A lysine juts from a helix of YtrA, a helix-turn-helix transcriptional repressor from Actinomycetota, offering both a positive charge and a long hydrocarbon stem. Around it lie the helices, strands and loops that a 118-residue nanobody is modelled to meet. Every structure here, and every verdict on whether binding rises, falls or holds, comes from computation rather than measurement.

Target: MIHFTVSPSSGVPPYLQLVHQVEQAIRLGHLTRGDRLPTVKEVARMVAVNPNTVLKAYRELEHKGLAQGRPGRGTFVAAEAADPVPEARLRELQDSLAGWIRSARAAGLDADGMTGLFTAALTDTTSKGDDV

Starting nanobody: QVQLQESGGGLVQAGGSLRLSCAASGYLSSDYLMGWYRQAPGKEREFVAAIDWEGSTWYADSVKGRFTISRDNAKNTVYLQMNSLKPEDTAVYYCAALNESDINDEYWGQGTQVTVSS

In silico complex, binder last:
């Protein structure tokens, strides 16, 4: 079962945070076509948001073709990852990231510091590509 | 097939109270979340409160501590007790039943006017 989280301080609307998490779960192979998403009220309880926020997220997923409501049965994943990362490659990346996190923590970075450094690194990689 | 009928709206002085009722004609399964929404002229419809079959509740921050949602499952009726009313609570109040098992299955009432005078 997918585990949702919502950050009230992220600057991203809660419904869109839910949409992004489903998108990433599909991309990473944690959700596949035919999987049932949690009910609107289960998600609302899980992340402490009103049910209308969850319904908005699920309707957005349906608009994107990533989910489909089935009368009387619930809401289901309607898409596969277009270009899935092979499981072995993903495990290698996860192991490398775990090592990086241990090193960053030992250097005194908290979660915000790690997020900032990672985000800066992503931006720098994109900027170098653009300069070529 | 299912119709929602609101009642209990009207004119009230600031600081007063009203109780809205929403009766459902027809069958609503335990998969429906019942709720209240409101819309003032020229504004978007906004969430007020919701309640599930088991009695769990959610409230908009603007009404917490003043409004109470409740339900009687035997009567297929949902209530909104509105206390300490303010002029900014003036709106058309809509009852809704939203099916979490089918995100495109929803019912709305016709709305009832609540007017709070200063």
């Amino acid at each position: 079962m997918i585990h949702f989280t919502v950050s009230p301080s992220s600057g991203v609307p809660p419904y869109l945070q839910l949409v992004h998490q489903v998108e990433q779960a599909i991309r990473l192979g944690h959700l596949t076509r035919g999987d049932r998403l949690p009910t609107v009220k289960e998600v609302a309880r899980m992340v402490a948001v009103n049910p209308n926020t969850v319904l908005k997220a699920y309707r957005e997923l349906e608009h994107k073709g990533l989910a489909q409501g089935r009368p009387g049965r619930g809401t289901f994943v309607a898409a596969e990852a277009a270009d899935p990362v092979p499981e072995a490659r993903l495990r290698e990346l996860q192991d490398s990231l775990a090592g990086w996190i241990r090193s960053a923590r030992a250097a005194g970075l908290d979660a915000d510091g790690m997020t900032g450094l990672f985000t800066a690194a992503l931006t720098d990689t994109t900027s170098k590509g653009d300069d070529v | 097939q299912v119709q929602l009928q609101e009642s209990g709206g009207g004119l009230v002085q600031a600081g007063g109270s009203l109780r809205l009722s929403c009766a459902a004609s027809g069958y609503l399964s335990s998969d429906y979340l019942m709720g209240w929404y409101r819309q003032a002229p020229g504004k978007e419809r906004e969430f007020v409160a919701a309640i599930d079959w088991e009695g769990s509740t959610w409230y908009a921050d603007s009404v917490k501590g003043r409004f109470t949602i409740s339900r009687d499952n035997a009567k297929n009726t949902v209530y909104l007790q509105m206390n300490s009313l303010k002029p900014e609570d003036t709106a058309v109040y809509y009852c809704a039943a939203l099916n979490e098992s089918d995100i495109n299955d929803e019912y709305w009432g016709q709305g009832t006017q609540v007017t709070v005078s200063s």

That lysine is the target's Lys41. Numbering runs sequentially along each chain, with no antibody scheme. Each mutant edits the nanobody and is compared with the parent sequence, the best design so far.

Problem: Before Ser56→Glu + Leu98→Met goes on an order sheet, tell me: does it hurt binding?

Solution: No, it is predicted to be essentially neutral. In CDR2, Glu56 turns a hydrogen bond with the target's Arg45 into a salt bridge, and in CDR3, Met98 packs against the target's Leu55 as leucine did. Binder Glu100 loses its hydrogen bond to target Thr39, perhaps offsetting any gain. The parent sequence stays.

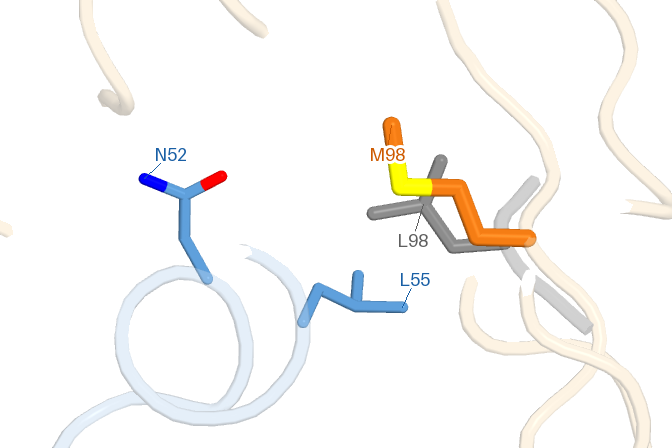
Leu98→Met near target Asn52 and Leu55, with the old side chain gray, the new one orange and target residues blue. Here and below, any dashes link polar atoms that lie close in one sampled model; the text follows the consensus of the predictions, so the two can differ.

Problem: Could you tell me whether Ser56→Gln + Leu98→Val + Asn104→Arg loses or gains affinity?

Solution: Neither, by prediction, so nothing is kept. Each replacement retains its target partner: Gln56 hydrogen-bonds to Arg45, Val98 touches Leu55, and Arg104 in CDR3 makes a salt bridge with Glu62 in place of a hydrogen bond.

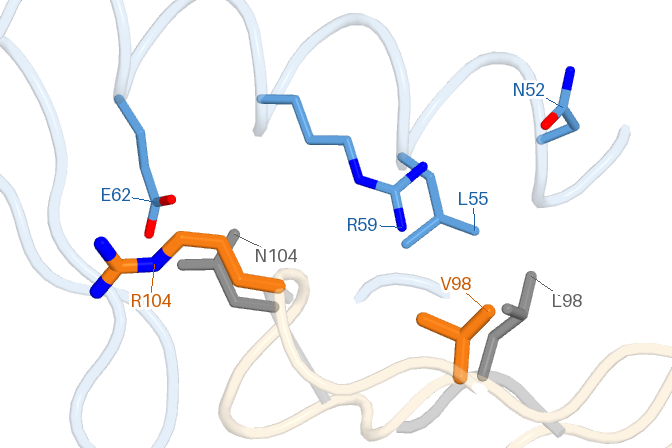
Leu98→Val and Asn104→Arg with target Asn52, Leu55, Arg59 and Glu62.

Problem: What is Leu33→Trp likely to do to binding?

Solution: Likely nothing, and the parent sequence stands. This CDR1 leucine lay against the target's Lys41 and Pro51; tryptophan keeps Pro51 and leaves Lys41 for Val40 and Leu55. Binder Leu98 and Glu100 lose their contacts with those last two, so the ring seems mainly to take over its neighbours' work.

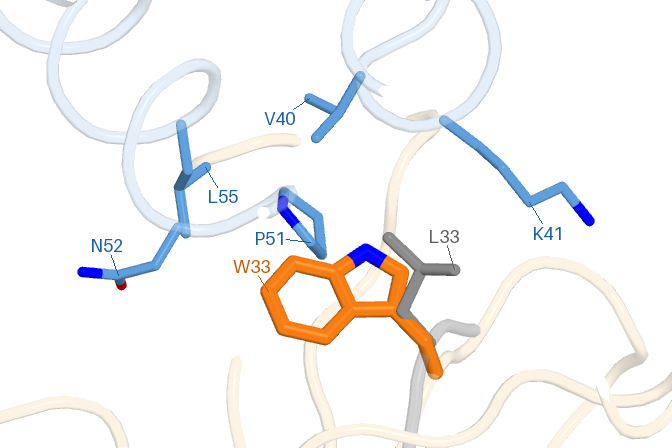
Leu33→Trp with target Val40, Lys41, Pro51 and Leu55.

Problem: Explain briefly how Ser101→Trp + Asn104→Asp changes binding.

Solution: It erodes predicted binding and is dropped. Ser101 in CDR3 nestled against the target's Gly72 and paired backbones with Gly74, while Asn104 hydrogen-bonded to its Glu62. The mutant has no reliable pose, but tryptophan may crowd that turn, and aspartate may repel the glutamate.

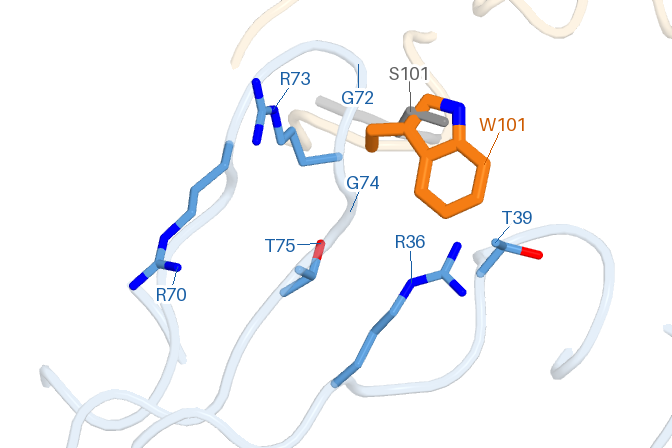
Ser101→Trp near target Thr39, Gly72, Arg73 and Gly74.

Problem: Before we order Leu98→Gly + Glu100→Ala, does it hurt binding?

Solution: Yes, modelled binding suffers, and we discard it. No convincing complex emerges. Glycine has no side chain to cover the target's Leu55, and alanine cannot reproduce Glu100's hydrogen bond to Thr39 or salt bridge with Lys41. Either loss could matter.

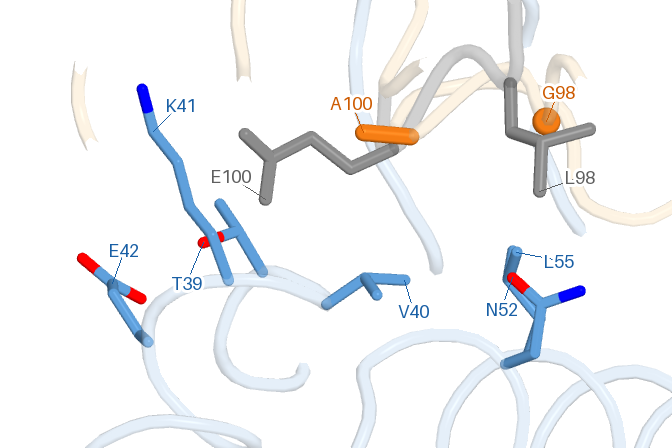
Leu98→Gly and Glu100→Ala near target Thr39, Val40, Lys41 and Leu55.

Problem: Does Glu100→Asn + Ser101→Thr lose or gain affinity relative to the parent sequence?

Solution: It gains predicted affinity and becomes the parent sequence. Asn100 gives up the salt bridge with the target's Lys41, keeps the hydrogen bonds to Thr39 and the Lys41 backbone, and adds bonds to the Val40 backbone. A short amide plausibly suits the exposed backbone at the start of this helix. Thr101 shifts its packing from target Gly72 to Thr39 and may share the credit.

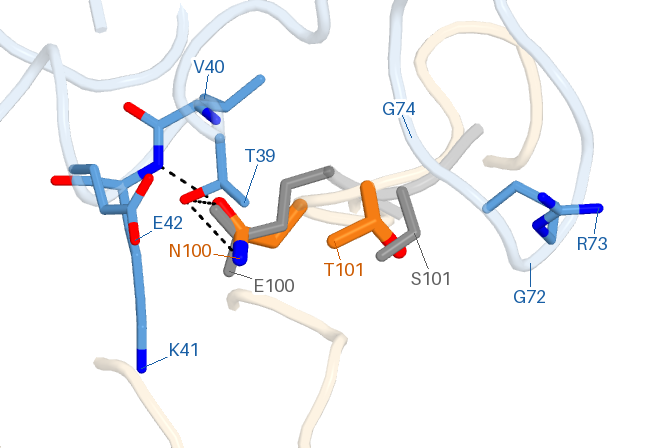
Glu100→Asn and Ser101→Thr with target Thr39, Val40, Lys41 and Gly74.

Problem: What would you expect from Leu33→Ile + Thr101→Ile + Ile103→Leu?

Solution: Likely enhanced binding, so all three carry forward. Ile33 keeps the target's Lys41 and Pro51. Ile101 loses the backbone bond to target Gly74 but touches both Thr39 and Gly72. Leu103, in CDR3, stays against target Leu55 and Tyr58 while trading packing on Arg59 for Glu62. Elsewhere, binder Glu54 and Ser56 gain bonds to target Arg45, and binder Asp52 loses a salt bridge with Lys41. No single edit can be credited.

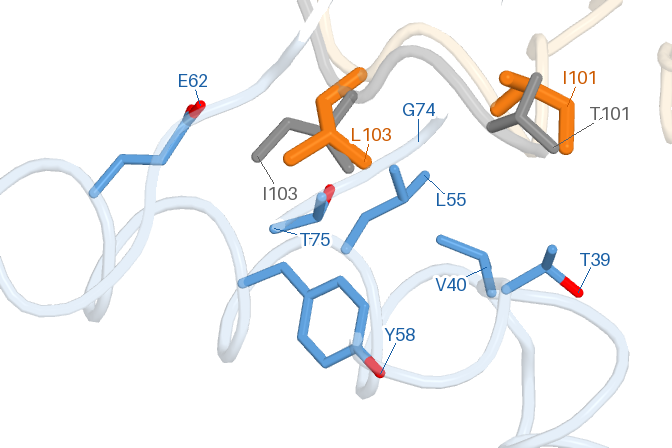
Thr101→Ile and Ile103→Leu with target Thr39, Leu55, Tyr58 and Glu62.

Problem: How does Ser56→His + Leu98→Arg + Glu106→Thr change binding?

Solution: It sharply erodes predicted binding and is set aside. With no trustworthy pose, we can only infer why. Arginine brings charge to the target's nonpolar Leu55, threonine forfeits CDR3's salt bridge with Arg59, and histidine may not replace serine's hydrogen bond to Arg45.

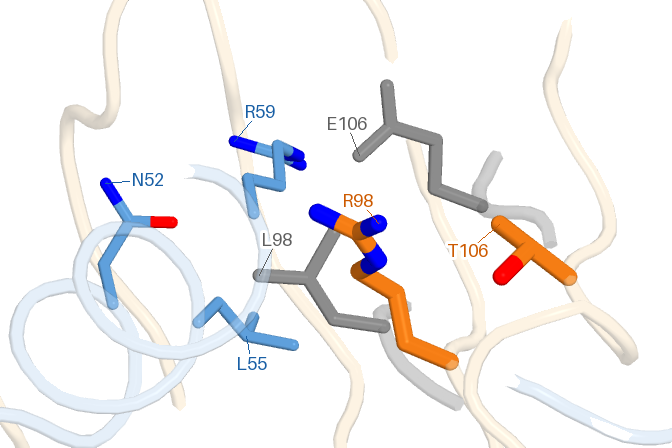
Leu98→Arg and Glu106→Thr near target Asn52, Leu55 and Arg59.

Problem: Before Asp52→Asn + Asn104→Ala joins the order, tell me: does it hurt?

Solution: Yes, predicted binding suffers badly, and the parent sequence stays. Binder Asp52, in CDR2, formed a salt bridge with the target's Arg45; asparagine removes the charge without adding packing surface. Asn104 only grazed target Arg59 but might support its own loop. No dependable pose settles the matter.

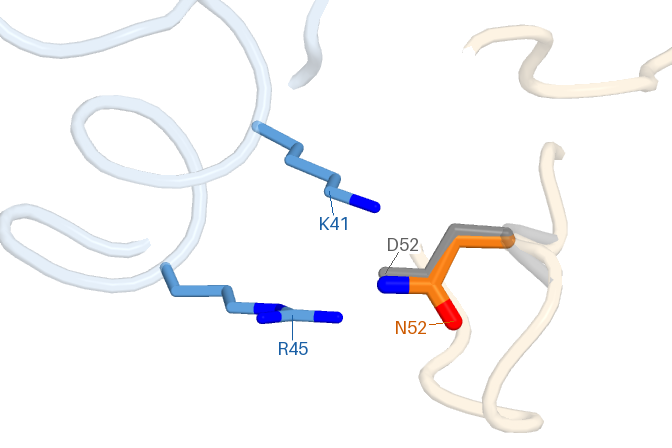
Asp52→Asn near target Lys41 and Arg45, with the mutant laid onto the earlier design's pose.

Problem: Would you tell me whether Ser30→Thr + Asn104→Val loses or gains affinity?

Solution: It loses a great deal of predicted affinity and is rejected. In CDR1, Ser30 brushed the target's Lys41, whereas Thr30 makes no steady contact. Val104 meets target Pro71 instead of Arg59. Binder Glu54 loses its salt bridge with Arg45 and Trp58 its bond to the Ala44 backbone, although binder Asp52 regains Lys41. This suggests a shifted fit but hardly explains so large a fall.

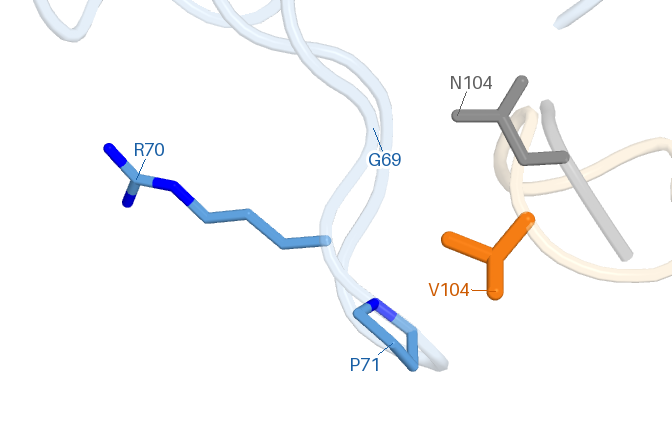
Asn104→Val near target Gly69, Arg70 and Pro71, with the old binder laid onto the new pose.

Problem: What is Ser56→Leu + Asn100→Tyr + Leu103→Phe likely to do?

Solution: Likely diminish binding severely, so none is kept. No credible pose is found. Leucine cannot make serine's hydrogen bond to the target's Arg45, tyrosine probably disrupts Asn100's bonds to Thr39, Val40 and Lys41, and phenylalanine may overfill the space beside Leu55 and Tyr58.

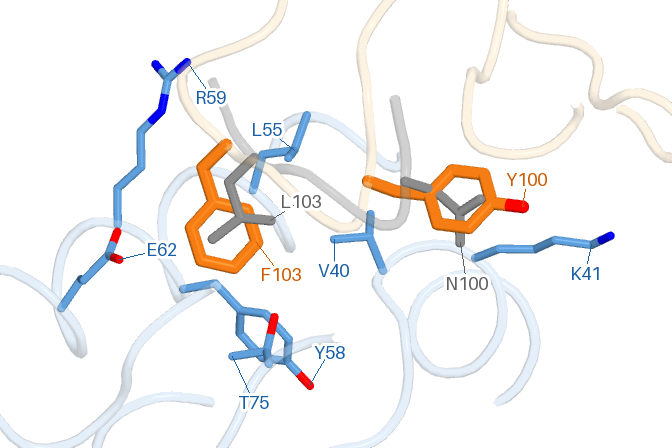
Asn100→Tyr and Leu103→Phe near target Val40, Lys41, Leu55 and Tyr58.

Problem: Explain how Ile33→Val + Ser56→His + Leu98→Thr changes binding.

Solution: It greatly weakens modelled binding, leaving the parent sequence in place. The pose is uncertain. Valine offers the target's Lys41 and Pro51 less surface, histidine again replaces a hydrogen-bond partner of Arg45, and threonine puts a hydroxyl by Leu55. Similarly sized valine was tolerated at binder position 98, so polarity is one suspect.

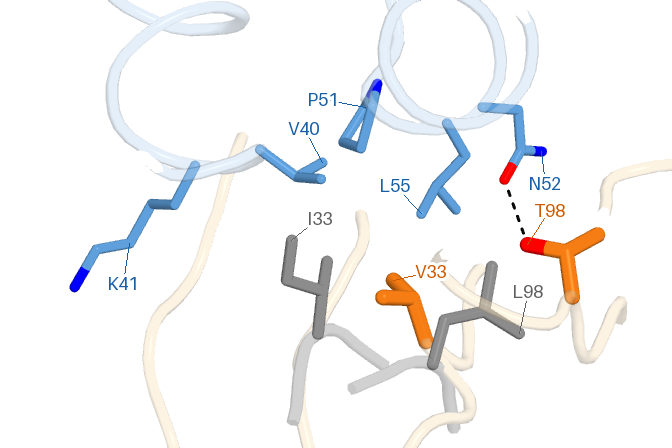
Ile33→Val and Leu98→Thr near target Lys41, Pro51 and Leu55.

Problem: Before Leu103→Ile goes on the order sheet, does it hurt binding?

Solution: No, it is predicted to help, and we adopt it. The restored isoleucine keeps leucine's contacts with the target's Leu55, Tyr58 and Glu62, and its backbone bond to Arg59, while adding packing against Arg59. Binder Asn104 recovers its hydrogen bond to Glu62. This lone edit suggests that branching nearer the backbone fits the helix better, and that the earlier triple mutant improved despite its leucine.

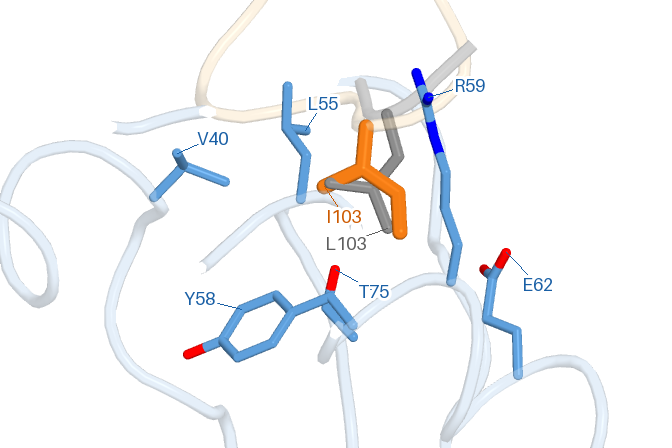
Leu103→Ile with target Leu55, Tyr58, Arg59 and Glu62.

Problem: Does Asp52→Asn + Ser56→Val lose or gain affinity?

Solution: It loses predicted affinity heavily and is not retained. Binder Asp52 held the target's Arg45 by a salt bridge, while Ser56 had come to touch it only lightly. The mutant cannot be placed with confidence, perhaps because neither replacement offers that arginine a charge or a broad surface.

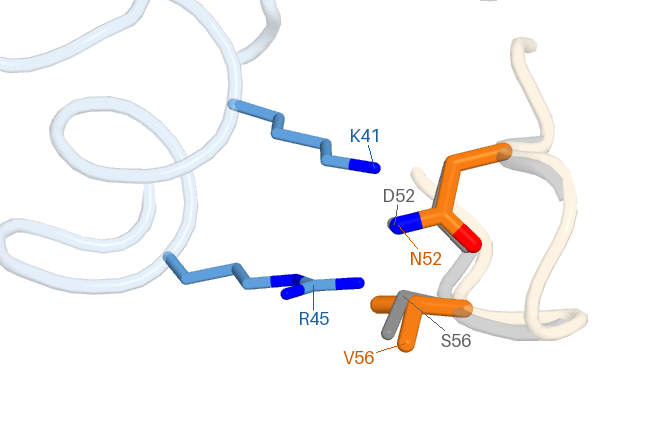
Asp52→Asn and Ser56→Val near target Lys41 and Arg45, with the mutant laid onto the earlier design's pose.

Problem: What is Asp52→Phe + Ser56→Asp likely to do to binding?

Solution: Likely enhance it, and both edits enter the parent sequence. Asp56 takes over the salt bridge with the target's Arg45, while Phe52 lies against Lys41, Arg45 and Pro51. Binder Trp58 also reaches target Val49, though binder Ala50 leaves Pro51. The pair seems to divide the work, with the acid meeting the charge and the ring covering the hydrocarbon stems.

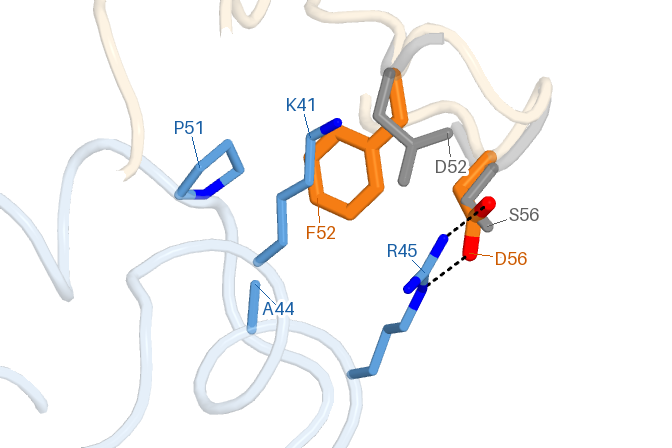
Asp52→Phe and Ser56→Asp with target Lys41, Ala44, Arg45 and Pro51.

Problem: Briefly, how does Phe52→Ser + Ile101→Tyr change binding?

Solution: It erodes predicted binding and is dropped. Serine scarcely reaches the target's Lys41 and Arg45, which the ring covered, and tyrosine keeps Thr39 but loses Gly72. Binder Ser30 and Tyr37 also lose hydrogen bonds to target Lys41 and Asn52, respectively. Lost packing is a plausible cause at either edited position.

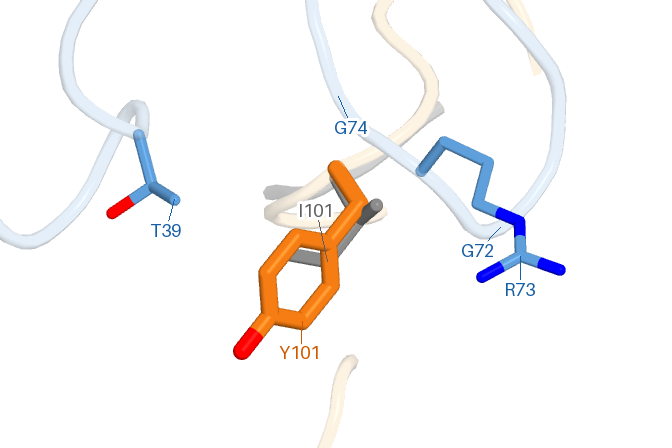
Ile101→Tyr with target Thr39, Gly72, Arg73 and Gly74.

The best design is therefore the Asp52→Phe + Ser56→Asp mutant, which has a confidently modelled interface and is predicted to bind far better than the start. Altogether it carries Leu33→Ile + Asp52→Phe + Ser56→Asp + Glu100→Asn + Ser101→Ile.

Final nanobody: QVQLQESGGGLVQAGGSLRLSCAASGYLSSDYIMGWYRQAPGKEREFVAAIFWEGDTWYADSVKGRFTISRDNAKNTVYLQMNSLKPEDTAVYYCAALNNIDINDEYWGQGTQVTVSS

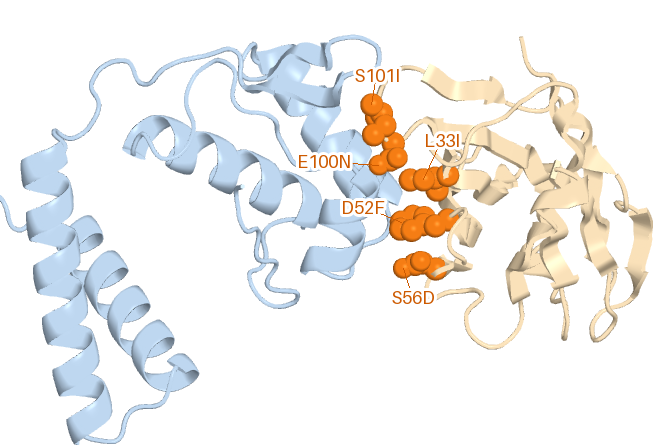
The whole final complex, with the target pale blue, the binder pale orange and side chains that differ from the start as orange spheres.

So what does this target want? Around its Lys41, Arg45 and Pro51, the predictions favor both packing and opposite charge: binder Ile33 and Phe52 cover nonpolar surface, while Glu54 and Asp56 supply salt bridges. Trp58 covers target Ala44 and Ala48 through Pro51, and framework Tyr37 and Phe47 meet target Asn52 and Asn50.

In CDR3, they favor a short amide at position 100 for the target's Thr39 and neighbouring backbone, a nonpolar side chain at 98 for Leu55, and isoleucines at 101, beside Thr39 and Gly72, and at 103, against Leu55, Tyr58, Arg59 and Glu62. Binder Asn104 and Glu106 provide polar partners for target Glu62 and Arg59.

They disfavor mutants with aromatic rings at binder positions 100, 101 or 103, glycine or polar residues at 98, asparagine or serine at 52, histidine or aliphatic residues at 56, or alanine, valine or aspartate at 104. Those edits all came in combinations, so each warning is an inference.